The target is a sigma-70 family RNA polymerase sigma factor from Paenibacillus.

Target sequence: MNLEQLWDEYHEHVRYFVLHKTNHHTDTEDIVQMTFMKAYEGMARLQDEEKRRAWIFQIARNSIIDHFRKEKKTEILPDNVNIAREEPVADCN

Starting nanobody, numbered sequentially along the chain: QVQLVESGGGLVQPGRSLRLSCAASGYPLRHYDTAWYRQAPGKQRELVASISSKGRTEYADSVKGRFTISRDNGKNTVYLQMNSLKPEDTAVYYCNVGHGYYWGQGTQVTVSS

In silico complex, binder last:
Amino acid sequence: MNLEQLWDEYHEHVRYFVLHKTNHHTDTEDIVQMTFMKAYEGMARLQDEEKRRAWIFQIARNSIIDHFRKEKKTEILPDNVNIAREEPVADCN
Amino acid sequence: QVQLVESGGGLVQPGRSLRLSCAASGYPLRHYDTAWYRQAPGKQRELVASISSKGRTEYADSVKGRFTISRDNGKNTVYLQMNSLKPEDTAVYYCNVGHGYYWGQGTQVTVSS
């Protein structure tokens, strides 16, 4: 799978997921861009297609958390962002 | 790995022009916001120009009318055309993608008589 195929397959689904979690269009756009940049960085090591969806959505969840922490170093996450940060598992072979 | 390769810097006289290029490999730039930053010795890094994924541009007041940011999605490259260069434009110029996520190595621009 190349980078454009990853975008074409998951972009809409990730965008809807992030928008639902954040309820802010501007934040959603930034978080989706960060999600796919992180996914592209790790995609060369991802070989198990069955885990690809879970993997990219874990990156999306982490990117939501990172986005709000980066904007507000001392601020608590917004209440409607109720997720825990977890490291995504990528198949590296 | 994603890489940003900057080029086009150098030593030029005031009033001259330079064109900086930032070529990306490993991902398509068309999906991302990109920007040029610069840092002079003893100063903080400052935004010079940005171009959004949808093509909207912004410029620092100090460069408006002289600098133009553009993107060529076919070449996966972002450009900074710098006209009417002044000594105060002397800095290391950095290409940035994703609001600080990826940075190039920087290219030196020196404007001096």

All structures and binding changes here come from a computational model, not from measurement.

Y32R with Y102K is a predicted loser for binding the target, so the starting design remains the running best. Originally, the binder's Y32 in CDR1 rests against target Q33 and M37, and its Y102 in CDR3 also meets M37. The variant has no reliable pose. Two positive charges probably suit the hydrophobic methionine poorly, though neither change can be blamed alone.

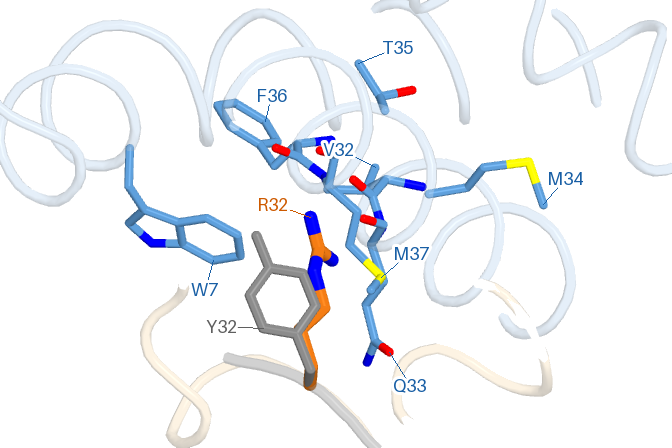
Y32R, overlaid on the earlier pose near target Q33, F36 and M37, with the old side chain gray, the new one orange and target residues blue. Each close-up shows one of several predicted models, with close polar atoms joined by dashes; the text counts only contacts that most of the models share.

If S53R with Y101L is tested, it should come out about level with the running best, which is retained. In CDR2, S53 only grazes target Q33, whereas arginine reaches target W7, hydrogen-bonds to H11 and forms a salt bridge with E29, albeit near the like-charged R15. In CDR3, leucine keeps Y101's contact with target M37 and adds M34, but gives up K38 and a hydrogen bond to E41. Binder V97 also leaves M37. Gains and losses may cancel.

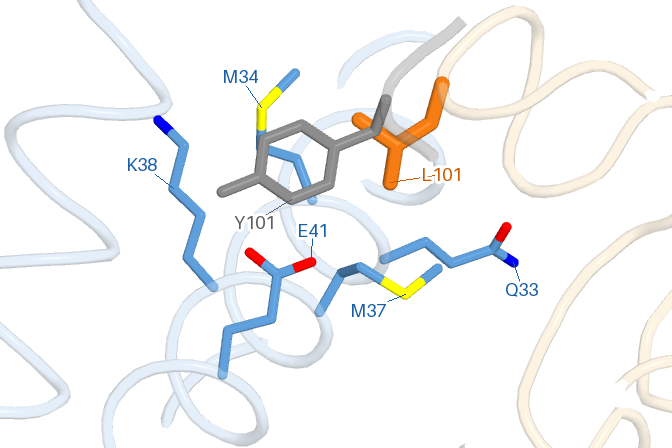
Y101L with target M34, M37, K38 and E41.

The modelled grip of the H99K, Y102L variant on the target tightens, and it becomes the running best. Binder H99 in CDR3 scarcely reaches target D30 and Q33, while lysine lies against D30 and forms a salt bridge with it. L102 touches target M37 more lightly than the tyrosine did. The new charge pair is the likelier source of the gain, although it is not tested alone.

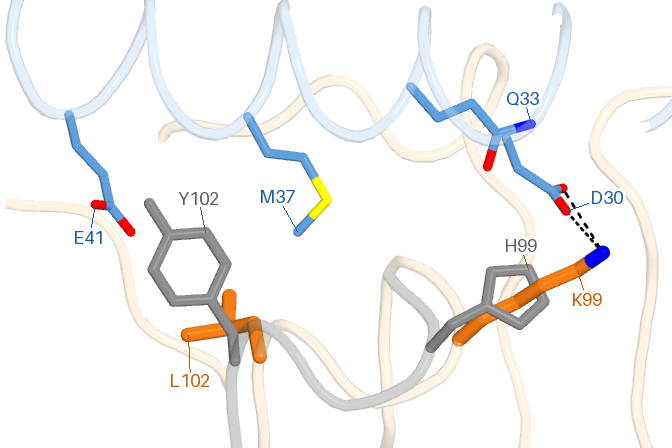
H99K and Y102L with target D30, Q33, M37 and E41.

After P28A with K99R, the predicted affinity for the target is lower, and both changes are dropped. Binder P28 in CDR1 had rested on target E4, and K99 had paired with target D30. No pose is well supported. Alanine may make the loop more flexible, or arginine may fit D30 less well despite keeping the charge.

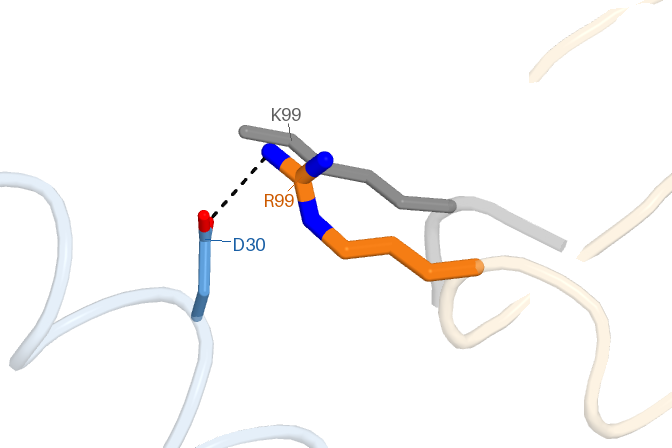
K99R with target D30.

V97A counts as a computed loss for binding and is discarded. Binder V97, at the base of CDR3, contacts target M37, and with alanine the model cannot place the nanobody with confidence. This single change suggests that valine's two extra methyl groups help enclose the methionine or support the loop.

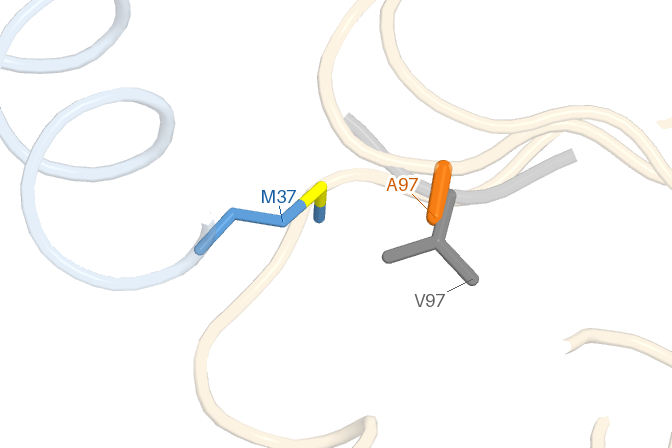
V97A with target M37.

H31G with D33T is expected to fall far behind the running best. In CDR1, H31 hydrogen-bonds to target E4 and W7 and lies against W7. Binder D33 contacts target Q33 and hydrogen-bonds to it through both side chain and backbone, despite the nearby negative charge of target D30. The variant yields no dependable pose. Glycine removes the ring and threonine shortens the polar reach, plausibly undermining both attachments.

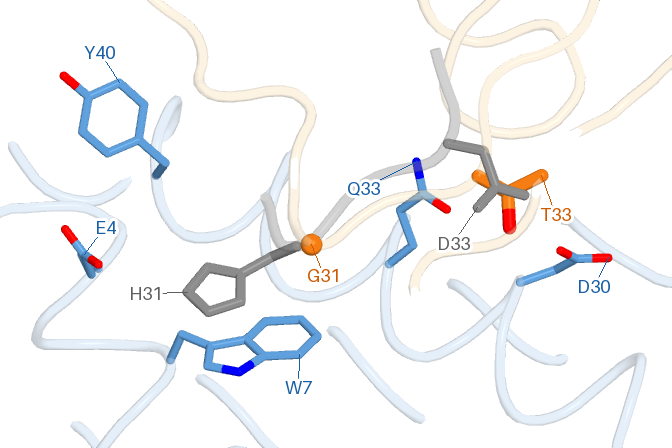
H31G and D33T with target E4, W7, D30 and Q33.

With D33Y and L102R, the predicted grip loosens greatly, and the running best stands. A bulky ring replaces the aspartate bonded to target Q33, and a charge replaces the leucine at the edge of target M37. Either could be disruptive, but the pose is too uncertain to show how.

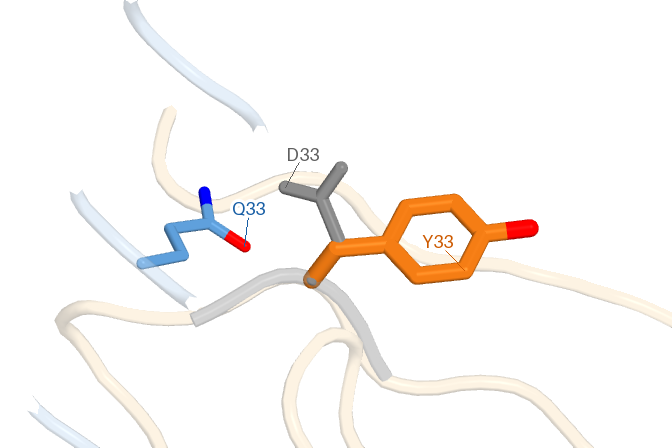
D33Y, overlaid on the earlier pose, with target Q33.

After Y27A with L102P, computed affinity is lower, and neither change is kept. Binder Y27 in CDR1 had covered target M37 and Y40 and hydrogen-bonded to the M37 backbone, while L102 brushed M37. No credible pose emerges. Alanine probably leaves a gap, and proline may distort CDR3.

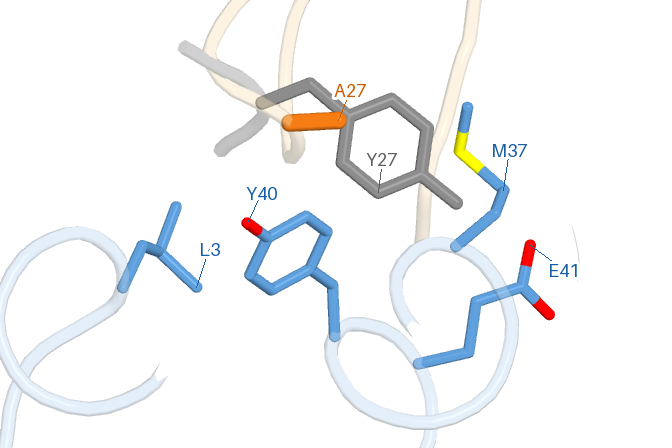
Y27A with target L3, M37, Y40 and E41.

Y32F is a predicted winner and becomes the running best. Phenylalanine keeps the tyrosine's contacts with target Q33, M37 and Y40 and adds F36, although binder Y27 loses its hydrogen bond to the M37 backbone. Removing the hydroxyl apparently lets the ring settle better into this largely hydrophobic patch.

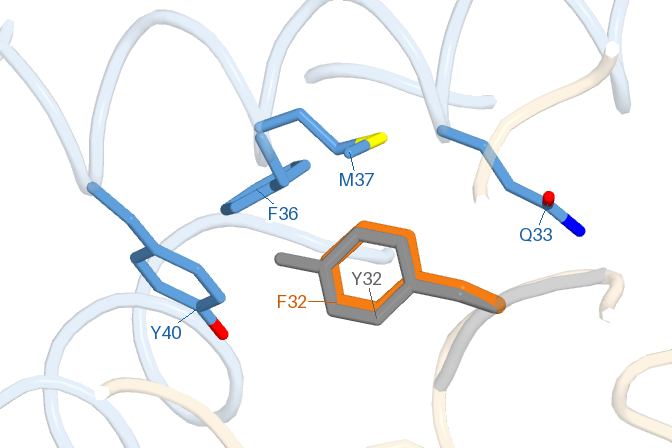
Y32F with target Q33, F36, M37 and Y40, the old binder overlaid on the new pose.

If tested, F32L with L102F should trail the running best. Of the four target residues around F32, leucine retains only M37. Position 102, now in closer contact with M37, keeps that partner as phenylalanine. The pose shifts: binder Y27 gains target F36, but H31 loses its hydrogen bond to W7, V97 leaves M37 and Y101 leaves K38. The ring at 32 may help hold the whole interface in register.

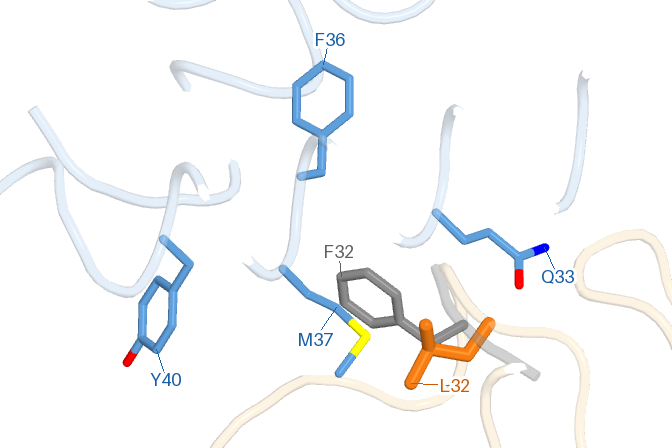
F32L with target Q33, F36, M37 and Y40.

The modelled grip of the F32I, D33E variant loosens, so it is set aside. Isoleucine touches target Q33 and M37 but misses F36 and Y40. The longer glutamate keeps only the backbone hydrogen bond to target Q33, losing aspartate's side-chain bond and packing. A new hydrogen bond from binder Y27 to target E41 does not appear to compensate.

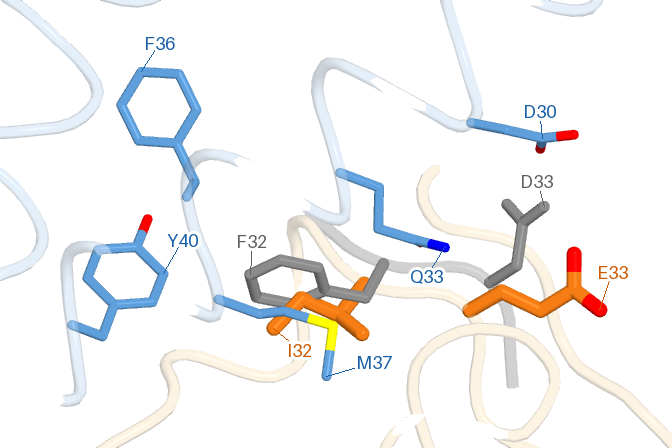
F32I and D33E with target D30, Q33, F36, M37 and Y40.

After Y27F with R30K, predicted affinity is much higher, and this variant becomes the running best. F27 lies against target M37 and Y40 just as the tyrosine did. In the same loop, K30 barely reaches target E4, with which R30 formed a salt bridge. The contacts do not explain so large a gain. Shedding a hydroxyl that had lost its hydrogen bond may help, but the two changes are not separated.

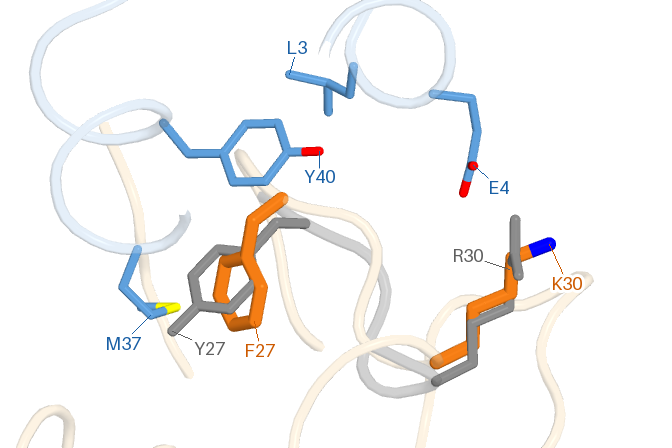
Y27F and R30K with target L3, E4, M37 and Y40.

F32V is a predicted loser and is not carried forward. Valine reaches target Q33 and M37 but not F36 or Y40. Binder P28 also loses target E4, and L102 loses M37. As a single change, it suggests that position 32 needs size as well as hydrophobicity.

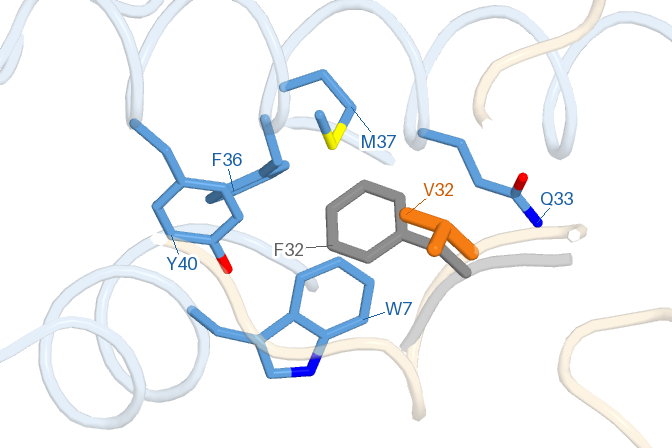
F32V with target Q33, F36, M37 and Y40.

F32P should, by prediction, come out far behind the running best. Proline retains only target M37. Binder H31 trades its hydrogen bond to target E4 for one to Y40, D33 gains packing against Q33, and L102 leaves M37. Beyond losing the aromatic ring, the loop probably suffers from proline's constrained backbone.

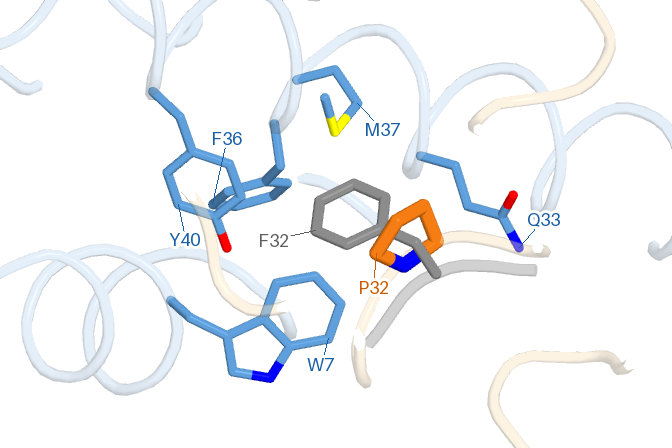
F32P with target Q33, F36, M37 and Y40.

The computed grip of the Y101N variant neither tightens nor loosens appreciably, and the running best is unchanged. Asparagine gives up the tyrosine's contacts with target M37 and K38 and its hydrogen bond to E41, touching M34 instead. Binder D33 gains packing against target Q33. As with the earlier leucine, the tyrosine's contacts seem replaceable.

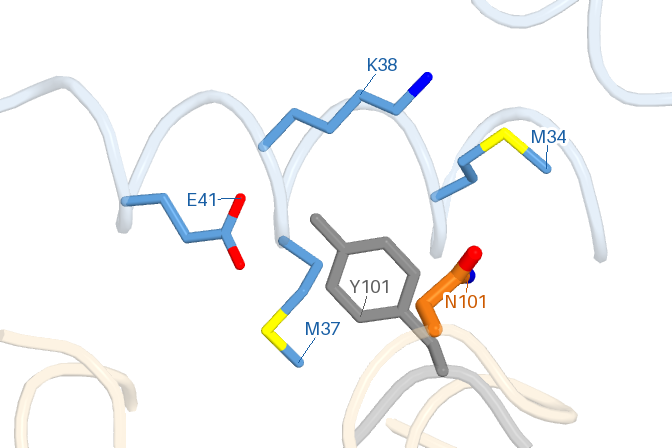
Y101N with target M34, M37, K38 and E41.

After H31Y with D33Y, expected affinity is lower, and the pair is rejected. Y31 still lies against target W7 and gains a backbone hydrogen bond to Q33, but histidine's bonds to E4 and W7 disappear. Y33 keeps only the backbone bond to target Q33, and binder P28 loses E4. Losing these side-chain hydrogen bonds probably outweighs any relief of the repulsion from target D30.

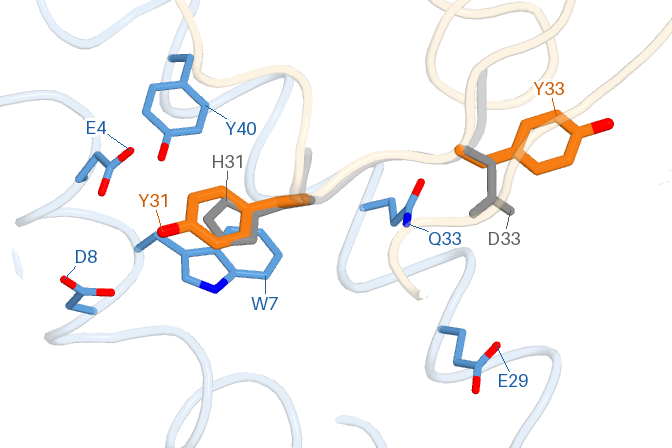
H31Y and D33Y with target E4, W7 and Q33.

The best design overall carries Y27F, R30K, Y32F, H99K and Y102L. It is predicted to bind far better than the start, with a confidently modelled interface.

Final sequence: QVQLVESGGGLVQPGRSLRLSCAASGFPLKHFDTAWYRQAPGKQRELVASISSKGRTEYADSVKGRFTISRDNGKNTVYLQMNSLKPEDTAVYYCNVGKGYLWGQGTQVTVSS

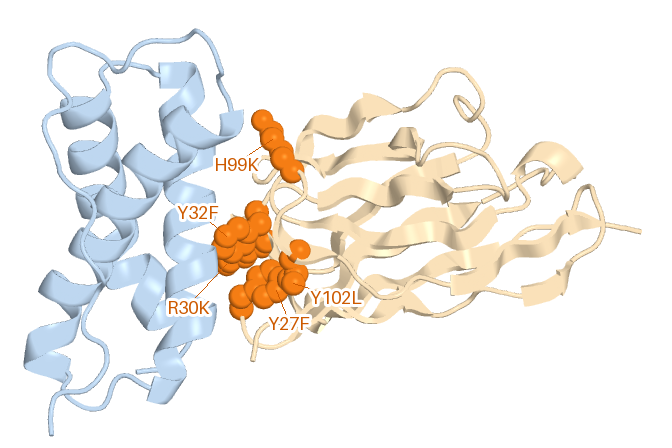
The final complex, with the target pale blue, the binder pale orange and the side chains that differ from the start as orange spheres.

The predictions favor a binder that covers the helical patch at target F36, M37 and Y40 with hydrophobic side chains. Phenylalanine is preferred at binder position 32, with F27 beside it and V97 retained, while L102 adds contact with M37. Around this core, the favored polar contacts are binder H31 with target E4 and W7, binder D33 with target Q33, and binder K99 with target D30, although none is tested alone. Position 101 tolerates smaller residues, and the salt bridge from position 30 appears dispensable.

The predictions argue against aliphatic residues or proline at 32 and alanine at 97. On the weaker evidence of paired changes, they also disfavor positive charges beside target M37, replacing binder P28, H31 or D33, and removing the ring at 27.